Mutations at the interface of a nanobody and a fungal cupin domain

The surface covered by the nanobody is a patch of strands and adjoining loops on a cupin type-2 domain-containing protein from Dothideomycetes. The structures described here are computed, and every change in binding is likewise a prediction rather than a measurement.

Target sequence: MSAATTDPSKQGVVRTILNRLPIPALPGWESRTVLLDYPPSTTAPPHTHPVSGVNYIIHGHVISQWENGEEEVYGPGEVFLDHAEKVHTVVRNPSETERLLVVVNYVIPVGVANVNFPE

Starting nanobody sequence: QVQLQESGGGLVQAGGSLRLSCAASERSFSILSYGWFRQGPGKEREFAAAIIWEIGYTYYADSVKGRFTISRDNDKNTVYLQMNSLKPDDTAVYYCAASPGAISSLFKRLSFYNYWGQGTQVTVSS

Backbone model:
Amino acid sequence: MSAATTDPSKQGVVRTILNRLPIPALPGWESRTVLLDYPPSTTAPPHTHPVSGVNYIIHGHVISQWENGEEEVYGPGEVFLDHAEKVHTVVRNPSETERLLVVVNYVIPVGVANVNFPE
Amino acid sequence: QVQLQESGGGLVQAGGSLRLSCAASERSFSILSYGWFRQGPGKEREFAAAIIWEIGYTYYADSVKGRFTISRDNDKNTVYLQMNSLKPDDTAVYYCAASPGAISSLFKRLSFYNYWGQGTQVTVSS
């Protein structure tokens, strides 16, 4: 999701699919690797994931909260998990100056979006 | 390797204040978090407070929340613990600790921290 605008108040998380890897034992499924780029002070809207995922932080820190759970912070080189079908209520880059870069992997049905945004 | 040295401990009356300092031997880019732990007479070492250096994120044990403040000073490469409204139950040896991680859910765990100071005694008289 590349933004066409340079308005800082409208900048959102940039998501780039880095790889799709078929899984011979699971026809119709793939391993999908996505790079997430959170500009400074960026918050993702609340969302769900249809499958669990493994996130590795390349650079920066993330503040993450699932449903009514406690806030959790993770930093560079650390792993946090996306939980299938739970609401990811807070996902944000708390730094005003540094971007947050995360790589995430999902095992997911081909053609299915890895995030769902409720209205 | 980062070396940590605490200072500022001493004897104080209940209701008083004390500021502890933890000087790190140099800024290490591999250290992401600092914490303060304490060990009272006959008790296990317990978590008091933690800070993530780069972003200033702080976390406190319930027993000290509202009374203690952890902070840092980039210029002095030093972490502080400001302790107000001290109680006799706060009497303990206070330890500074440092971690290469920033996982906030692990701040209370001793094994999260790789480097420890030698401790400084705080005694709160009634």

Residues are numbered sequentially along each chain, not by an antibody scheme, and belong to the binder unless assigned to the target. At the outset, I52, E54, I55 and Y57 of CDR2 cover a patch formed by target H61, I63 and V73, while A102, I103 and S104 of CDR3 lie along target V73, Y74 and E78. Each variant is made from, and compared with, the running best, initially the starting design.

The first variant is P100R+I103M, in CDR3. P100 has no lasting contact with the target, while I103 rests against target Y74 and E78 and hydrogen-bonds to E78 through its backbone. Carrying this pair, the binder is predicted to be improved in binding, and it becomes the running best. M103 keeps the same partners and R100 finds none, so the contacts do not explain the gain.

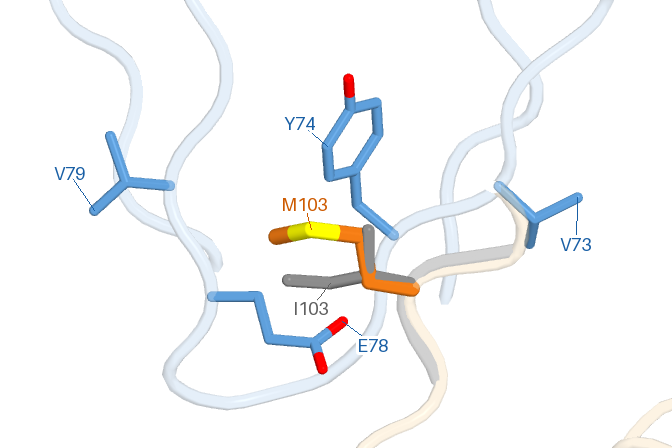
I103M beside target V73, Y74, E78 and V79, with the old side chain gray, the new one orange and the target's residues blue. Throughout, dashed lines are the polar contacts of just the one model drawn; a bond that most other predictions lack is treated as absent in the text.

I55V+G101N+A102M alters both loops. I55 lies against target H61 and P94, G101 grazes target E78, and the backbone of A102 hydrogen-bonds to that glutamate. In this variant, the modelled bond with the target is far weaker than in the running best. No reliable pose emerges. Valine may cover the histidine and proline less well, or the larger CDR3 side chains may crowd the approach to E78.

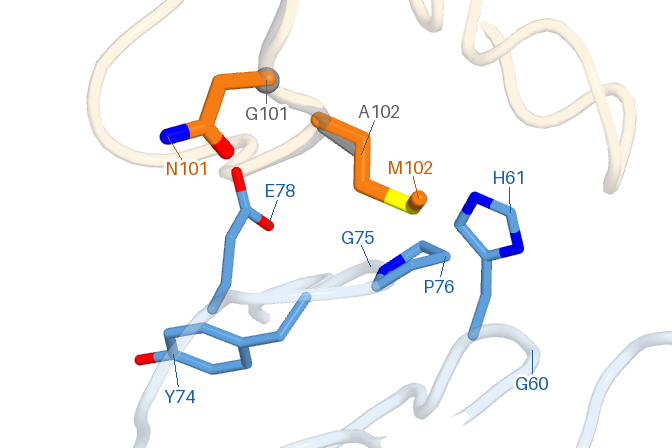
A102M and G101N, laid onto the earlier pose, near target H61, Y74 and E78.

I55L+S105T changes the same isoleucine, along with a CDR3 serine that only brushes target E72. Predicted binding with this pair worsens. L55 still meets target H61 and P94, and T105 now rests on E72, but I52 loses its contact with H61. Leucine branches differently from isoleucine and may disturb the fit around the histidine, although the threonine could also be responsible.

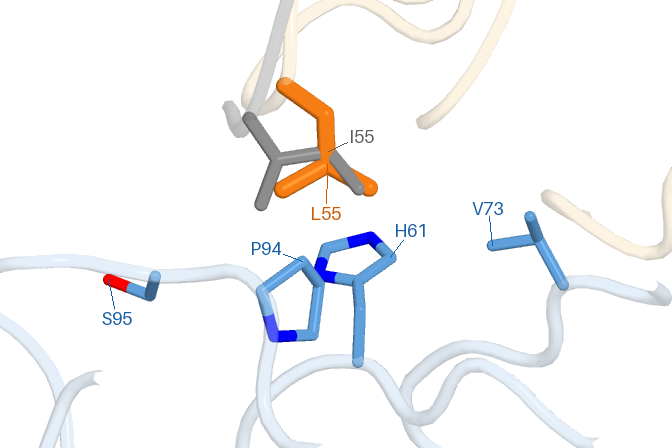
I55L beside target H61, V73 and P94.

In L32V+G101Y+M103R, the old residues are a CDR1 leucine at the fringe of target P76, the glycine beside target E78, and the methionine against target Y74 and E78. Carrying these mutations, the binder is about unchanged in predicted binding, and the running best stays. V32 skims target H61 and Y101 leans on E78. R103 keeps Y74 and the backbone hydrogen bond but no longer lies against E78, so small gains and losses may cancel.

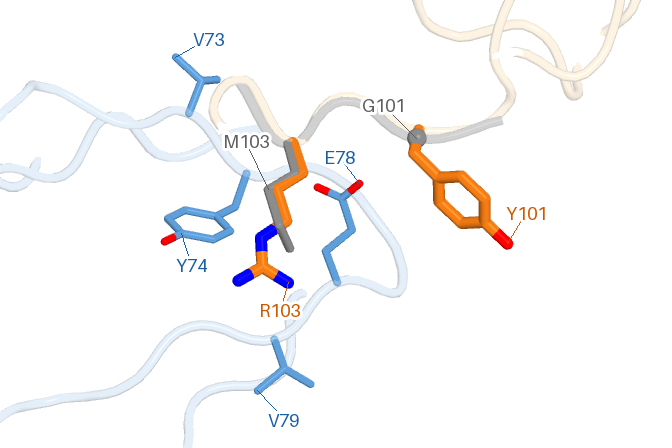
M103R and G101Y near target Y74 and E78.

I55F+A102G+S104D involves the isoleucine on target H61 and P94, the alanine bonded to target E78, and S104, which touches target V73 and hydrogen-bonds to its backbone through both main chain and side chain. Here the computed bond with the target is much weaker than in the running best. The binder has no dependable placement. Aspartate brings a negative charge toward a glutamate-rich strand, a plausible penalty, though the bulky phenylalanine and flexible glycine are also suspects.

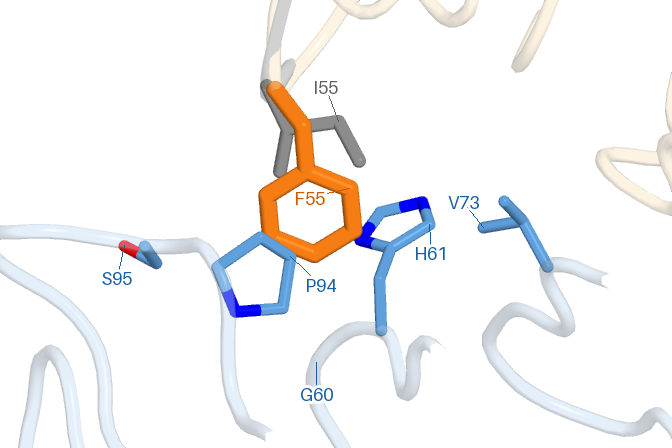
I55F, laid onto the earlier pose, near target H61, V73 and P94.

I52V+G101R shortens an isoleucine lying on target H61 and V73 and replaces the glycine at the edge of target E78. Predicted binding with these mutations improves, and they are carried forward in a new running best. V52 now only grazes its partners, whereas R101 forms a salt bridge with E78. That charge pairing is the likelier source of the gain, since the long arginine can offer the carboxylate a partner that glycine cannot.

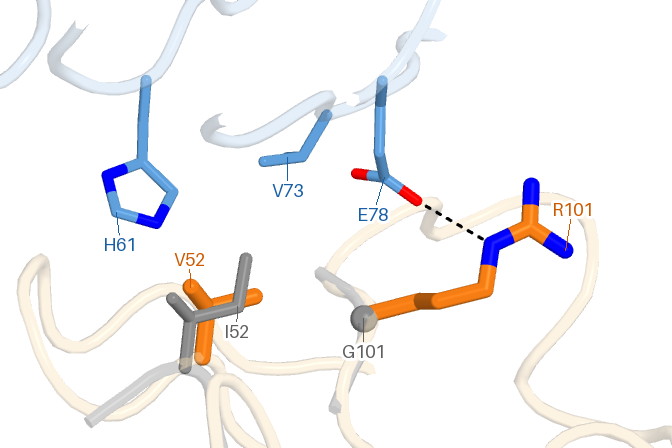
I52V and G101R with target H61, V73 and E78.

L32V+S104I changes the leucine near target P76 and the serine bonded to the backbone of target V73. Carrying both, the binder is severely impaired in modelled binding relative to the running best. It has no credible pose. Because L32V appeared earlier in a neutral variant, suspicion falls on I104, whose branched, nonpolar side chain cannot hydrogen-bond to the target's backbone.

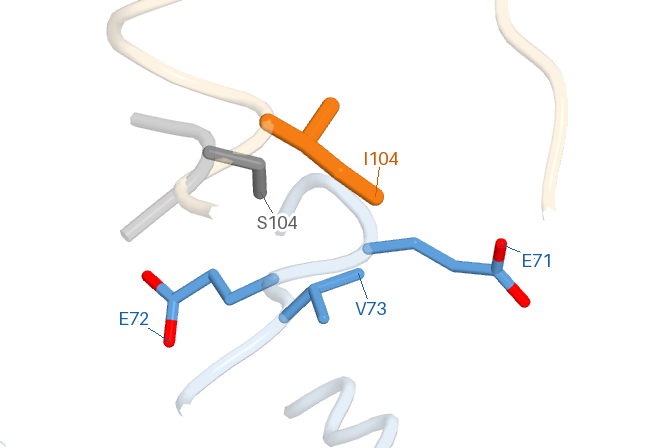
S104I beside target E71, E72 and V73.

E54N+R101Y replaces a glutamate resting on target H61 and the arginine paired with target E78. In this variant, the predicted bond with the target is far weaker than in the running best. N54 still meets the histidine, but Y101 scarcely reaches E78. Loss of the salt bridge is the evident explanation, although a cost from N54 cannot be excluded.

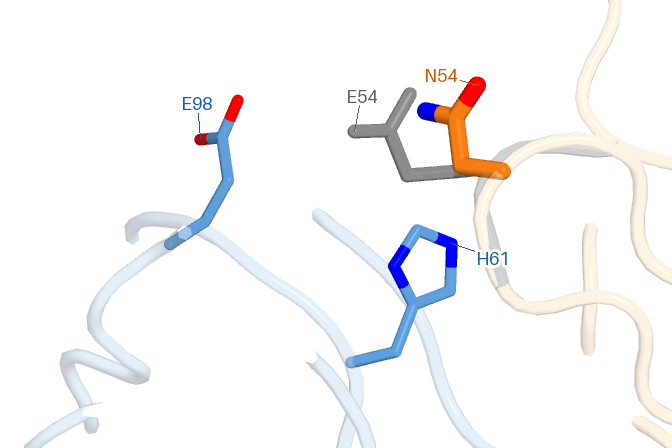
E54N near target H61 and E98.

Y59G+R101N removes a CDR2 tyrosine in glancing contact with target E70 and again replaces the arginine at target E78. Computed binding with this pair worsens sharply. No convincing complex is obtained. Asparagine is short and uncharged and cannot maintain the salt bridge, while glycine may also loosen the end of CDR2.

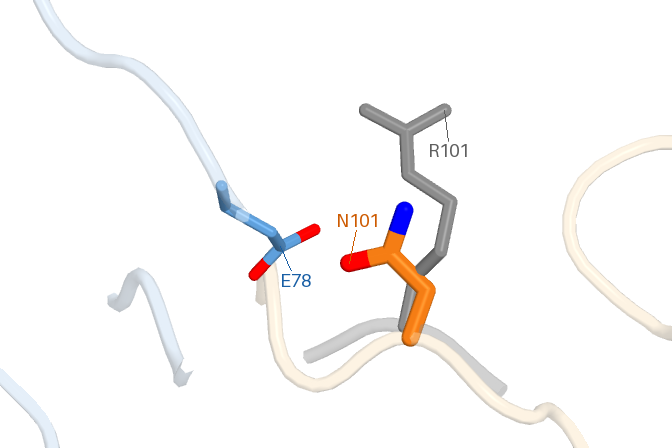
R101N, laid onto the earlier pose, beside target E78.

E54A+Y57R changes the glutamate on target H61 and a tyrosine that covers target I63 and V73 and, in the running best, hydrogen-bonds to target E71. Carrying these mutations, the binder is predicted to be greatly impaired in binding. Its position becomes uncertain. Arginine is probably a poor substitute for a ring over two aliphatic side chains, even with glutamates nearby, and alanine offers the histidine little surface.

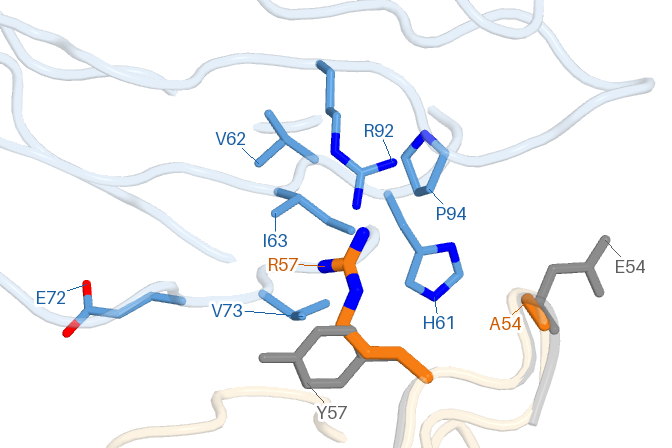
Y57R and E54A, laid onto the earlier pose, near target H61, I63 and V73.

E54K+I55F alters neighbors that both touch target H61, with I55 also reaching target P94. In this variant, the bond with the target is expected to be much weaker than in the running best. No trustworthy pose is found. Lysine might suit the nearby target E98, but any such benefit is evidently outweighed. Phenylalanine, now in a second poor variant, may be too large for the site.

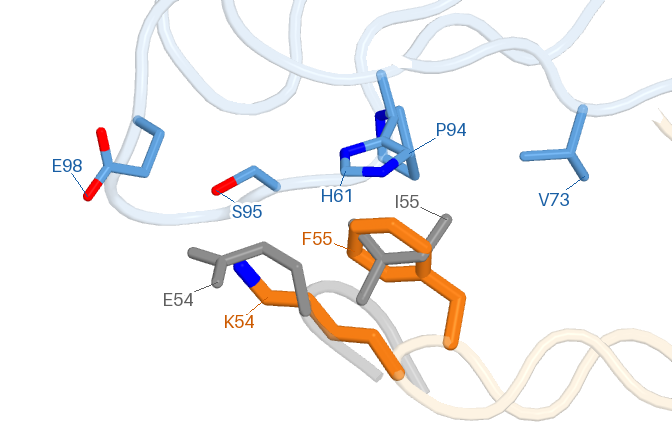
I55F and E54K near target H61, P94 and E98.

I55L+Y57N+A102L replaces the isoleucine on target H61 and P94, the tyrosine over target I63 and V73, and the alanine bonded to target E78. Predicted binding with these changes worsens greatly. The binder finds no settled orientation. A variant containing I55L previously kept its pose, which suggests an added cost from losing the aromatic ring, from crowding at position 102, or from both.

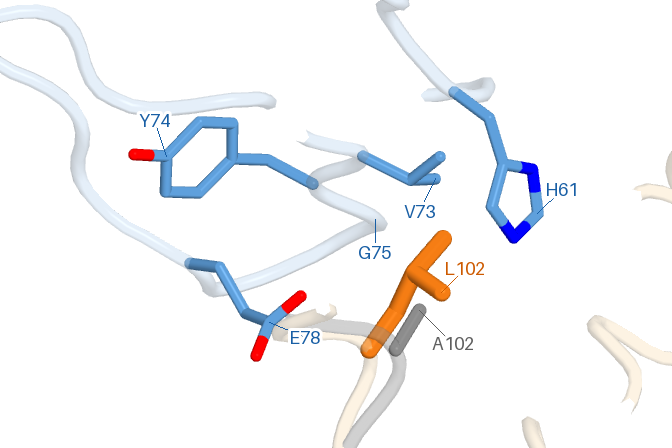
A102L, laid onto the earlier pose, near target V73, Y74 and E78.

S104P+S105T changes the serine bonded to target V73 and its neighbor, which at this stage has no persistent target contact. Carrying this pair, the binder is heavily impaired in computed binding relative to the running best. No well-defined complex results. Proline lacks both a backbone amide hydrogen and a hydroxyl, so it probably cannot pair with the target strand as serine does.

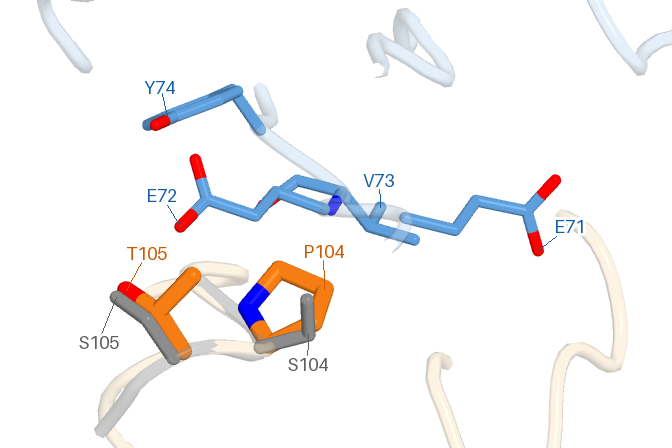
S104P and S105T, laid onto the earlier pose, along target E71, E72, V73 and Y74.

V52I+E54V restores the original isoleucine where valine lightly touches target H61 and V73, and replaces the glutamate against H61. In this variant, the modelled bond with the target is far weaker than in the running best. The placement is again unreliable. Since earlier designs accommodate I52, V54 is the likelier cause, though the contacts do not reveal why.

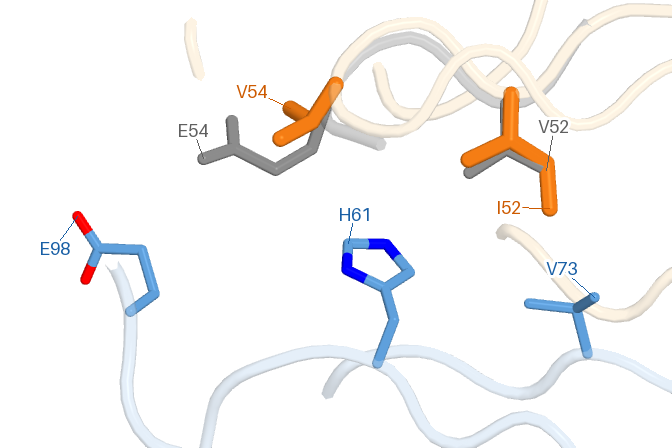
V52I and E54V near target H61, V73 and E98.

F29S+S104R+Y113W combines a change to the serine bonded to target V73 with changes to two aromatic residues, in CDR1 and CDR3, that make no steady contact. Predicted binding with these mutations improves, and the variant becomes the running best. R104 gives up the V73 contacts for a salt bridge with target E70, a side-chain hydrogen bond to the backbone of target E71, and a backbone hydrogen bond to target E72. L32 also settles against target G75 and P76, and M103 gains E72. S29 and W113 remain off the interface, so the arginine's reach and charge probably account for the gain, although indirect effects are possible.

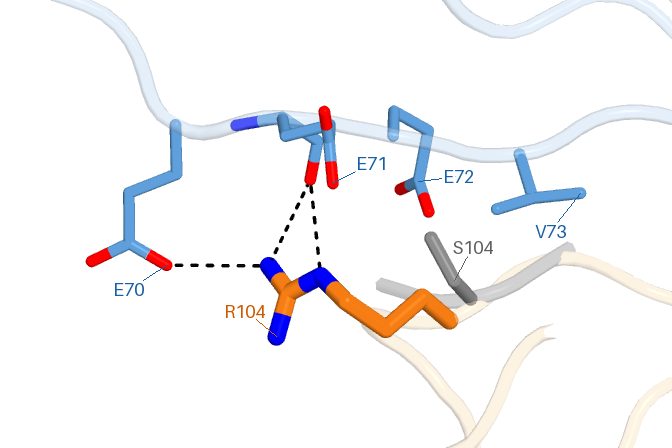
S104R with target E70, E71, E72 and V73.

M103R+R104Y replaces the methionine on target E72 and Y74 and the arginine paired with target E70. Carrying this pair, the binder is predicted to be strongly impaired in binding. R103 retains the methionine's contacts, and Y104 keeps the hydrogen bonds while lying along target E71, E72 and V73. The salt bridge is gone, however, and Y57 loses its hold on E71 and V73. These losses suggest that a ring cannot stand in for the arginine, and that moving the charge to position 103 does not compensate.

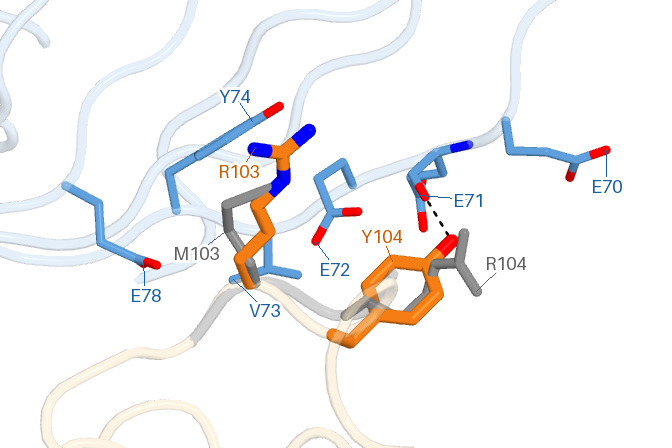
R104Y and M103R near target E70, E71, E72, V73 and Y74.

I55K+S105D changes the isoleucine on target H61 and P94 and a serine that now hydrogen-bonds to target E72 through both backbone and side chain. In this variant, the computed bond with the target is much weaker than in the running best. No pose can be assigned with confidence. Either mutation could be responsible, as lysine puts a charge in a largely nonpolar contact and aspartate faces a like charge.

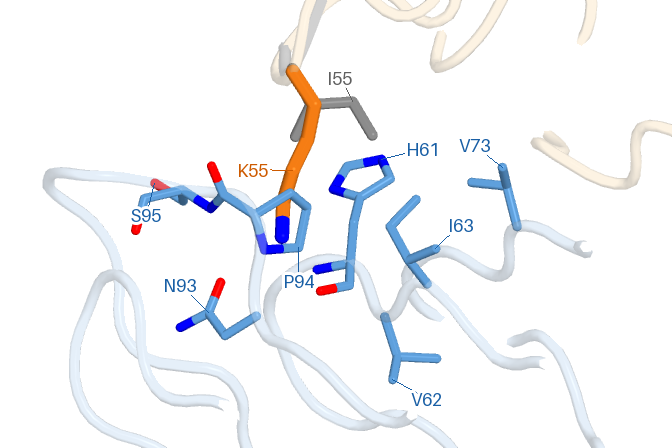
I55K, laid onto the earlier pose, near target H61, V73 and P94.

The best design overall carries F29S+I52V+P100R+G101R+I103M+S104R+Y113W. It is predicted to bind far better than the starting nanobody, with a confidently modelled interface.

Final nanobody sequence: QVQLQESGGGLVQAGGSLRLSCAASERSSSILSYGWFRQGPGKEREFAAAIVWEIGYTYYADSVKGRFTISRDNDKNTVYLQMNSLKPDDTAVYYCAASRRAMRSLFKRLSFWNYWGQGTQVTVSS

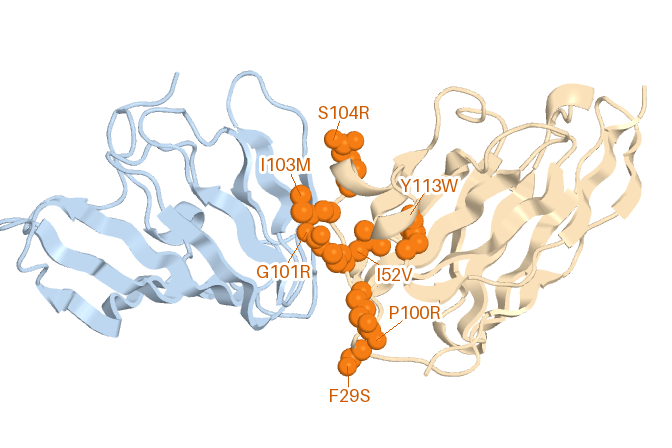
The whole final complex, with the target pale blue, the binder pale orange and the side chains that differ from the start as orange spheres.

Because the mutations always come in groups, the preferences at single positions remain inferences. The predictions favor a CDR3 that answers the target's glutamates with well-placed positive charge: arginine at 101 for target E78, and at 104 for target E70. They favor a small alanine at 102 and methionine at 103, whose backbones hydrogen-bond to E78, and serine at 105 for target E72. The rest of the site suits close, mostly nonpolar contact, with I55 on target H61 and P94, Y57 over target I63 and V73, and L32 against target G75 and P76. E54 is best retained against H61 despite its proximity to target E98, since every variant replacing it fares poorly. The changes to avoid, on these predictions, are acidic residues at 104 or 105, isoleucine or proline at 104, bulk at 102, reshaping of I55, and loss of Y57 or of either salt bridge.